User: The target is the MoaD/ThiS family protein from Heimdallarchaeum.

Target sequence: MRVIFRLFGQLRSTLGNKAEVEIELEDKEITVLEAIEFLTKTYPELDGLLFTNKKLHSFYNIMINSKTIHHEELSTYLVTEDKTEISILPFVAGG

Starting binder: SLSLMEKIEIFDELNMKEYEEFMKGLEKLLAGISSPEEAEERFKKAMEEFAKILREAFKKFMKEN

Predicted starting complex, target first:
Amino acid sequence: MRVIFRLFGQLRSTLGNKAEVEIELEDKEITVLEAIEFLTKTYPELDGLLFTNKKLHSFYNIMINSKTIHHEELSTYLVTEDKTEISILPFVAGG
Amino acid sequence: SLSLMEKIEIFDELNMKEYEEFMKGLEKLLAGISSPEEAEERFKKAMEEFAKILREAFKKFMKEN
């Protein structure tokens, strides 16, 4: 399964203005949080920007199909479709 | 008219220099801190404040566009 991350702000800047990255996973089903954790294993420079003590910083807004995935749902929300786009936004208010 | 994601992309492009300047300033600040615990706390506070500034700027951007 492939997951496409849309990166903004300091995440994009840290990767040399790379706004989109594709991650290929052997799993057919993972949680949104697991997908973000895999992103940081692929791009270690993002780990400290996204996580402190394995907790995603609360100022990030996570979106799939223009819908906010609340932080309390990240560990249970399943990604099952190939090429699902996950946006990680440090500036869009939850809404 | 532009979609929400298209507006977010435009906002992001308009502020890329600010992101770069913020990250450079943060690296310089943290380089002067010898305590890993203090450096982590200062990093978190700086990131939270920057995110707050960007959210306010984005709200204004959305009202004008």
């Amino acid at each position: 399964m492939r997951v496409i991350f849309r990166l903004f702000g300091q995440l994009r800047s840290t990767l040399g203005n790379k706004a989109e990255v594709e991650i290929e996973l052997e799993d057919k089903e993972i949680t949104v949080l697991e997908a973000i954790e895999f992103l940081t294993k692929t791009y270690p420079e993002l780990d400290g920007l996204l996580f402190t003590n394995k907790k995603l910083h609360s100022f990030y807004n996570i979106m799939i199909n223009s819908k906010t995935i609340h932080h309390e749902e990240l560990s249970t929300y399943l990604v099952t479709e190939d090429k699902t786009e996950i946006s990680i936004l440090p500036f869009v208010a939850g809404g | 008219s532009l979609s929400l994601m298209e507006k977010i992309e435009i906002f992001d492009e308009l502020n890329m220099k600010e992101y770069e300047e913020f990250m450079k300033g943060l690296e310089k600040l943290l380089a002067g801190i010898s305590s890993p615990e203090e450096a982590e706390e200062r990093f978190k506070k700086a990131m939270e404040e920057f995110a707050k500034i960007l959210r306010e700027a984005f709200k204004k951007f959305m009202k004008e566009n």

Expert: All structures and binding outcomes here are computational estimates, and none has been measured.

User: Should the design with binder replacements I8V, E9M and F11H be considered a downgrade from the start?

Expert: Yes, a large predicted downgrade. In the starting binder's first helix, I8 rests against target F8, L89, F91 and V92, E9 forms a salt bridge with target R6, and F11 meets target F91. The variant cannot be placed reliably, and no single replacement can be blamed. The start remains the running best.

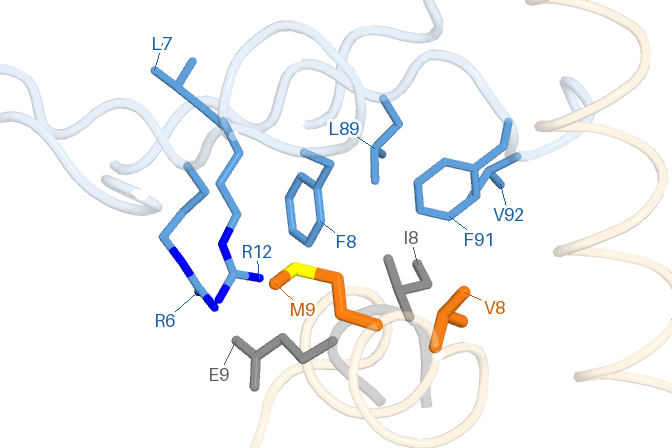
I8V and E9M overlaid on the earlier pose, with old side chains gray, new ones orange and target residues, including R6, F8 and F91, blue. Only one of the repeated predictions is pictured each time, with dashes for its possible hydrogen bonds; the text goes by what most predictions agree on, which may be fewer bonds.

User: Is binding preserved, improved or reduced following F11M alone?

Expert: Greatly reduced, the prediction says. Binder F11 lies against target F91, whereas methionine yields no dependable binding arrangement. A flexible chain probably cannot stand in for the flat aromatic ring.

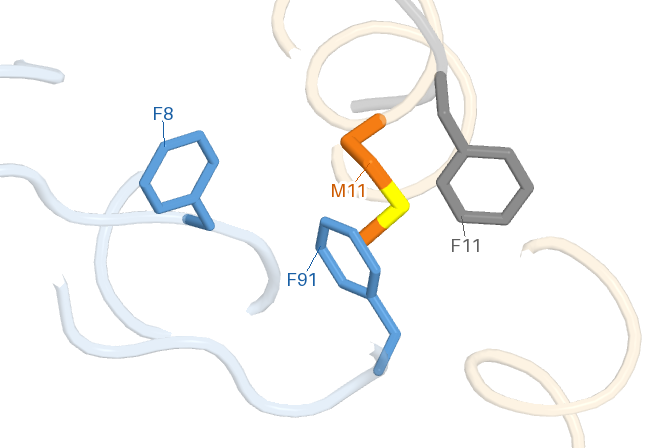
F11M overlaid on the earlier pose, beside target F8 and F91.

User: Imagine a version differing only by N15M. How would its affinity compare?

Expert: Much higher predicted affinity, making it the running best. Neither side chain at this first-helix position touches the target steadily. Elsewhere, binder M47 gains contact with target L49, and binder L54 with target P90. The benefit may be indirect, perhaps through methionine's greater preference for helices.

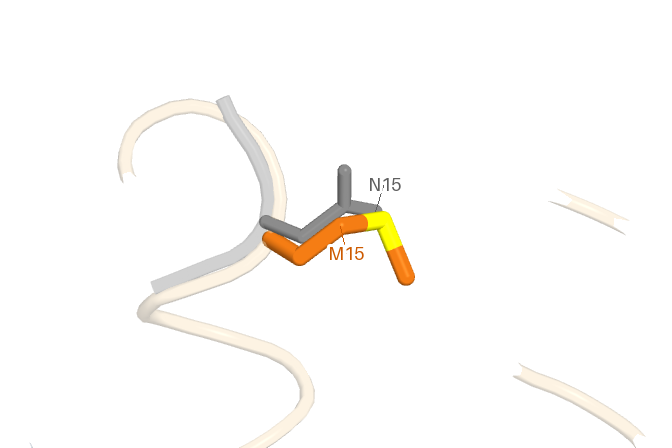
N15M, with no target residue close enough to draw.

User: Is combining Y19L, E40S and F43I a downgrade from that running best?

Expert: Yes, a predicted downgrade. Binder position 19 still meets target G9, but S40 only grazes target T52, where E40 sits snugly. Binder F43 covers target G48 and L49, while I43 merely brushes G48. Smaller side chains may loosen the fit, though their effects cannot be separated.

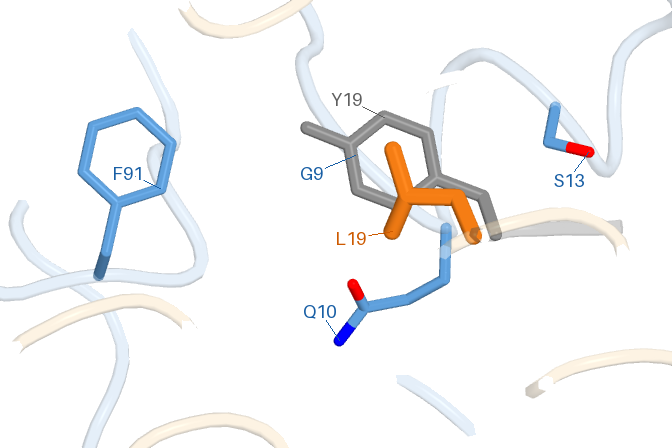
Y19L near target G9, Q10, S13 and F91.

User: Does F11I preserve, improve or reduce binding?

Expert: It sharply reduces predicted binding. With binder F11 no longer there to meet target F91, the complex becomes uncertain. Isoleucine is hydrophobic too, so ring shape seems to matter beyond greasiness.

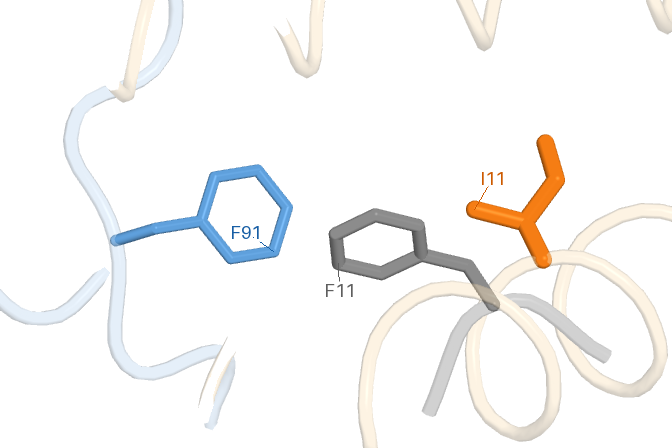
F11I beside target F91.

User: Suppose the only difference is D12R. How does affinity compare?

Expert: It is computed to be far lower. Binder D12, on the first helix, touches target F8 and F91, hydrogen-bonds to the G9 backbone and pairs with R12. Arginine gives no trustworthy placement, plausibly because it cannot supply the acidic group those polar contacts use.

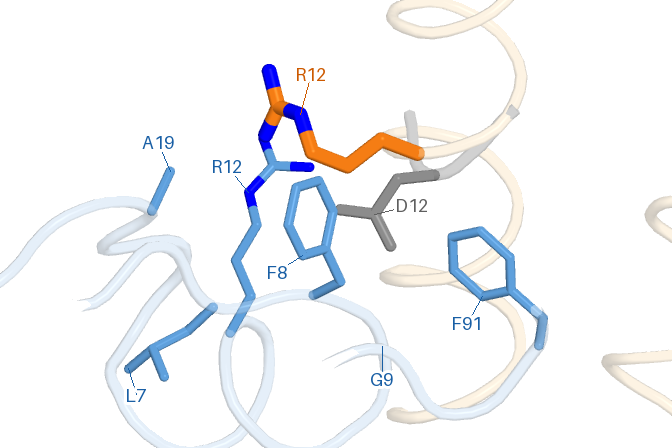
D12R overlaid on the earlier pose, near target F8, G9, R12 and F91.

User: Should L54W count as a downgrade?

Expert: Yes, a large one in the prediction. Binder L54, on the second helix, nestles against target P90 and F91. Tryptophan leaves the docking unresolved, suggesting that its bulky rings fit poorly where leucine sits.

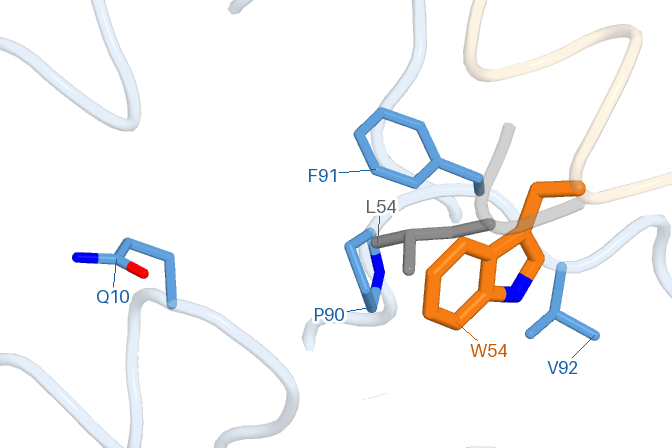
L54W near target Q10, P90, F91 and V92.

User: Is binding preserved, improved or reduced with D12Y?

Expert: Predicted binding is greatly reduced, with no convincing complex. Tyrosine offers a ring to target F8 and F91, but that apparently cannot make up for aspartate's compact shape and its charge pairing with target R12.

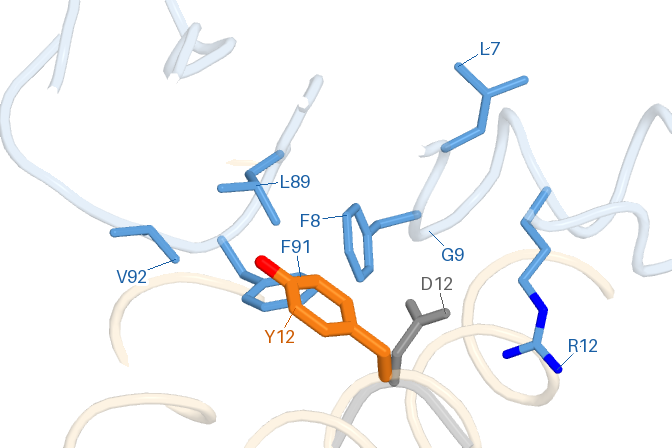
D12Y overlaid on the earlier pose, near target F8, G9, R12 and F91.

User: Picture the running best with just E20N. What happens to affinity?

Expert: Expected affinity is roughly unchanged. Binder E20, on the first helix, only skims target S13, while asparagine hydrogen-bonds to it. That bond may simply replace one with water, gaining little. The replacement is not kept.

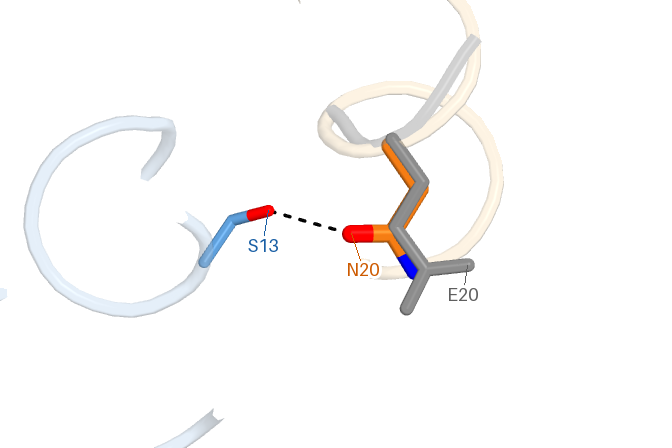
E20N beside target S13.

User: Would D12S be a step down?

Expert: Yes, a steep predicted drop, and the binder's placement becomes unreliable. Serine is small and polar but cannot form aspartate's salt bridge with target R12. Together with the arginine and tyrosine designs, this points to a need for the carboxylate itself.

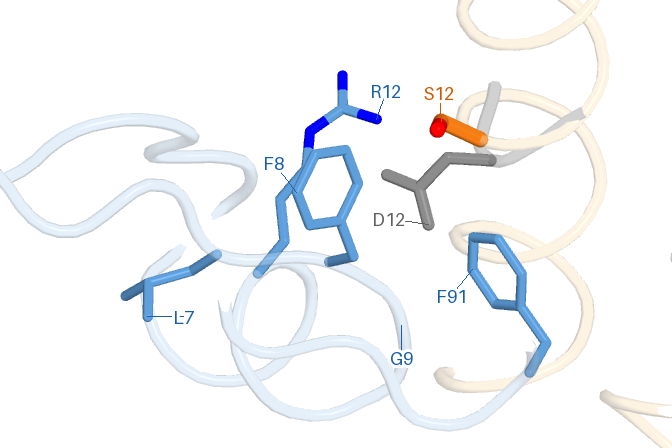
D12S overlaid on the earlier pose, near target F8, G9 and R12.

User: Does binding hold, rise or fall after Y19N?

Expert: It falls in the prediction. Asparagine still touches target G9, as tyrosine does, but binder M16 loses its contacts with target R12 and S13. The large ring may help seat this stretch of the first helix.

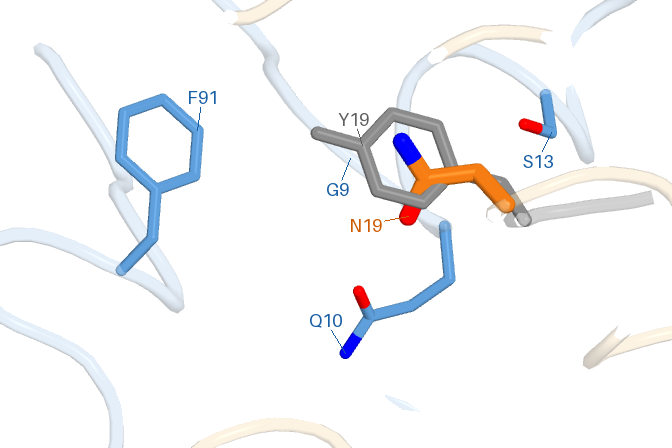
Y19N near target G9, Q10, S13 and F91.

User: Imagine L4E, E48I and F58L together. How would affinity compare?

Expert: Modelled affinity is far lower. In the running best, L4 grazes target M63, E48 leans on target F59, and F58 lies against target F91 and V92. The variant has no credible bound arrangement. Losing the F58 ring could contribute, but this design does not isolate it.

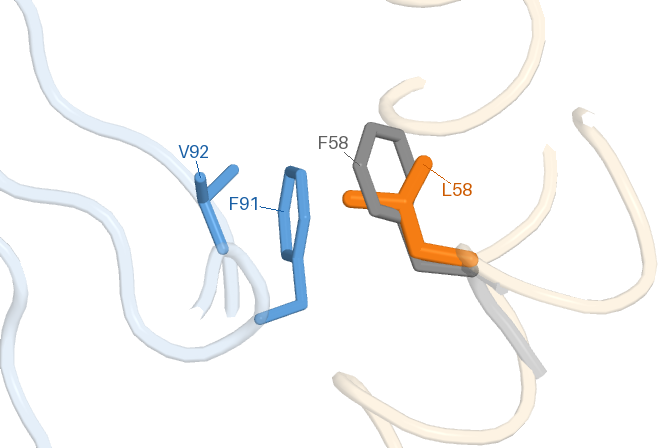
F58L overlaid on the earlier pose, beside target F91 and V92.

User: Is L54Y a downgrade from the running best?

Expert: Yes, a large predicted downgrade. Leucine's fit against target P90 and F91 gives way to an uncertain complex. As with tryptophan, an aromatic ring seems poorly shaped for this spot.

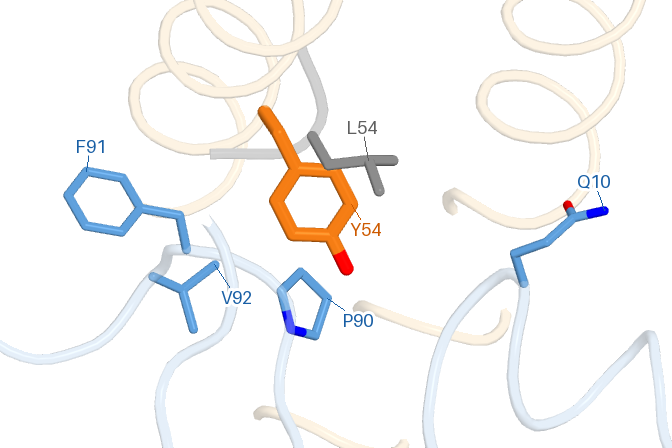
L54Y near target Q10, P90, F91 and V92.

User: Is binding preserved, improved or reduced following R55S?

Expert: Improved, as modelled, so R55S joins N15M in the running best. On the second helix, binder R55 touches target F59 and F91 and hydrogen-bonds to the F59 backbone. Serine bonds to the target's V92 backbone instead. Binder I8 and F58 gain contact with target A93, although I8 leaves target F91 and V92, and binder D12 also leaves F91. The smaller side chain may let the target's tail settle differently.

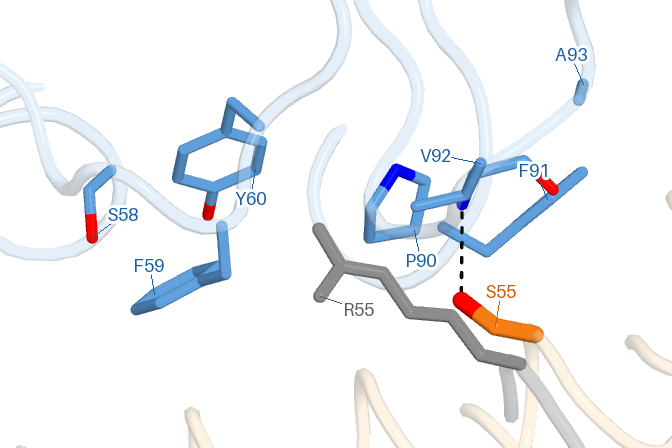
R55S near target F59, F91, V92 and A93.

User: Take that design and add only L54N. How does affinity compare?

Expert: It is predicted to be much lower. Asparagine keeps leucine's contact with target F91 but loses P90. It is similar in size yet polar, so this position appears to need hydrophobic character as well as a suitable shape.

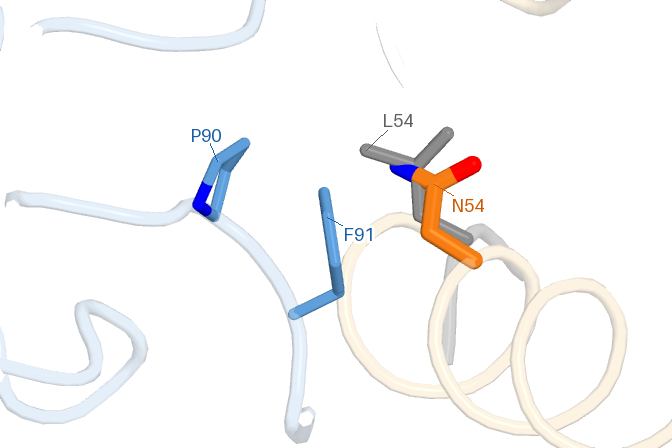
L54N beside target P90 and F91.

User: Should E13K be considered a downgrade?

Expert: No, essentially a lateral move in the prediction, and it is not kept. Binder E13 forms a salt bridge with target R12, whereas lysine makes no lasting contact. Binder E9, a helical turn away, picks up a bridge to R12, which may compensate.

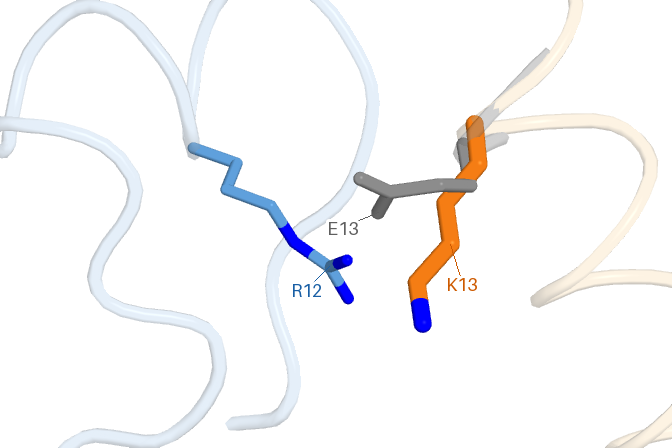
E13K beside target R12.

User: Does F11W preserve, improve or reduce binding?

Expert: It reduces predicted binding. Tryptophan retains the contact with target F91, but target P90 now meets binder Y19 instead of binder L54. An aromatic ring seems to sustain the interface better than methionine or isoleucine, while the extra bulk may disturb nearby packing.

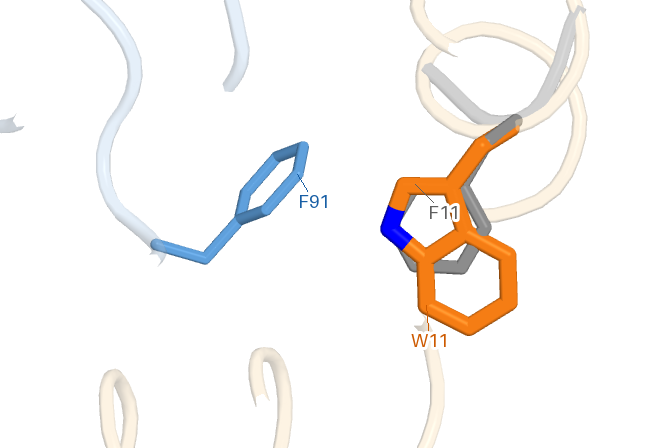
F11W beside target F91.

User: Imagine a design adding P36K, E40D and K44R. How would its affinity compare?

Expert: Higher predicted affinity, and it becomes the running best. Along the binder's second helix, K36 brushes target N53, where proline has no steady contact. Binder D40 stays against target T52 but lacks glutamate's hydrogen bond to N53. Binder position 44 trades a glancing touch on target H57 for one on F59. These contacts do not explain the gain, and no replacement can be singled out.

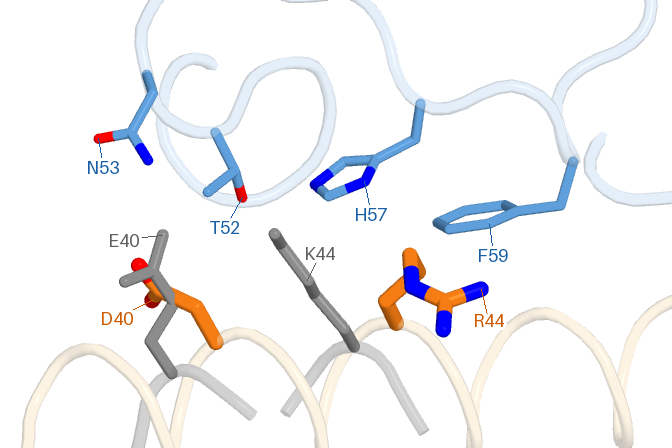
E40D and K44R near target T52, N53, H57 and F59.

User: Does F43K amount to a downgrade?

Expert: No, it is predicted to be about level, and the running best stands. Binder F43 rests on target L49 and H57, while lysine hydrogen-bonds to the target's G48 backbone. Binder M47 takes up contact with L49 and H57, possibly covering for the missing ring.

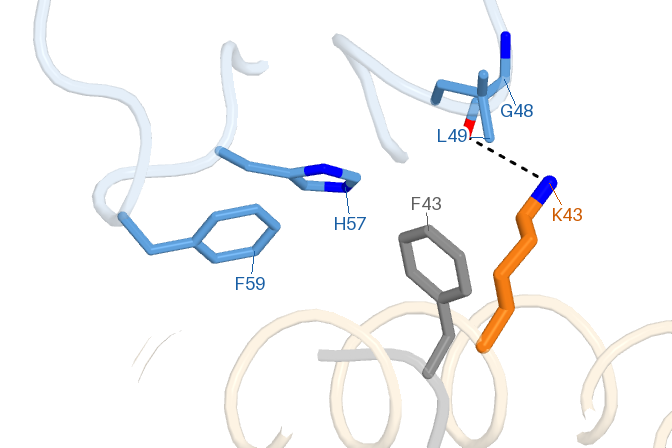
F43K near target G48, L49, H57 and F59.

User: Which design is best overall, and what does this target want from a binder?

Expert: The best carries N15M, P36K, E40D, K44R and R55S. It is predicted to bind far better than the start, with a confidently modelled interface.

Its sequence: SLSLMEKIEIFDELMMKEYEEFMKGLEKLLAGISSKEEADERFRKAMEEFAKILSEAFKKFMKEN

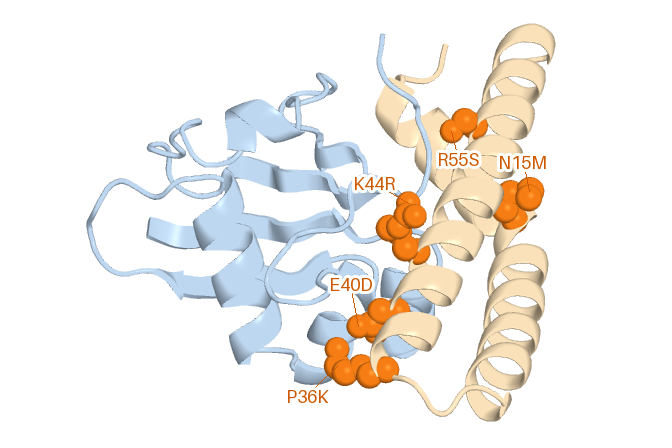
The whole final complex, with the target pale blue, the binder pale orange and side chains that differ from the start as orange spheres.

The predictions favor two helices presenting a closely fitted hydrophobic surface to target F8 and the stretch from L89 to A93, with an acidic anchor alongside. Three binder positions stand out. Position 11 favors phenylalanine against target F91: tryptophan does worse, and methionine and isoleucine far worse. Position 12 favors aspartate, which engages target R12 and the G9 backbone, over arginine, tyrosine or serine. Position 54 favors leucine against target P90 and F91, where large rings and polar asparagine are best avoided.

Around that core, the predictions favor binder tyrosine over asparagine at 19, methionine at 15 despite its lack of steady target contact, and a small serine at 55 that bonds to the target's backbone. Binder K36, D40 and R44 are supported only as a set. Binder I8, E9 and F58 are prudent to keep, though they change only in combined designs.

Binder positions 13, 20 and 43 tolerate the single replacements tried. New hydrogen bonds at 20 and 43 bring no net predicted gain, so preserving the fit at 11, 12 and 54 comes before adding polar contacts around them.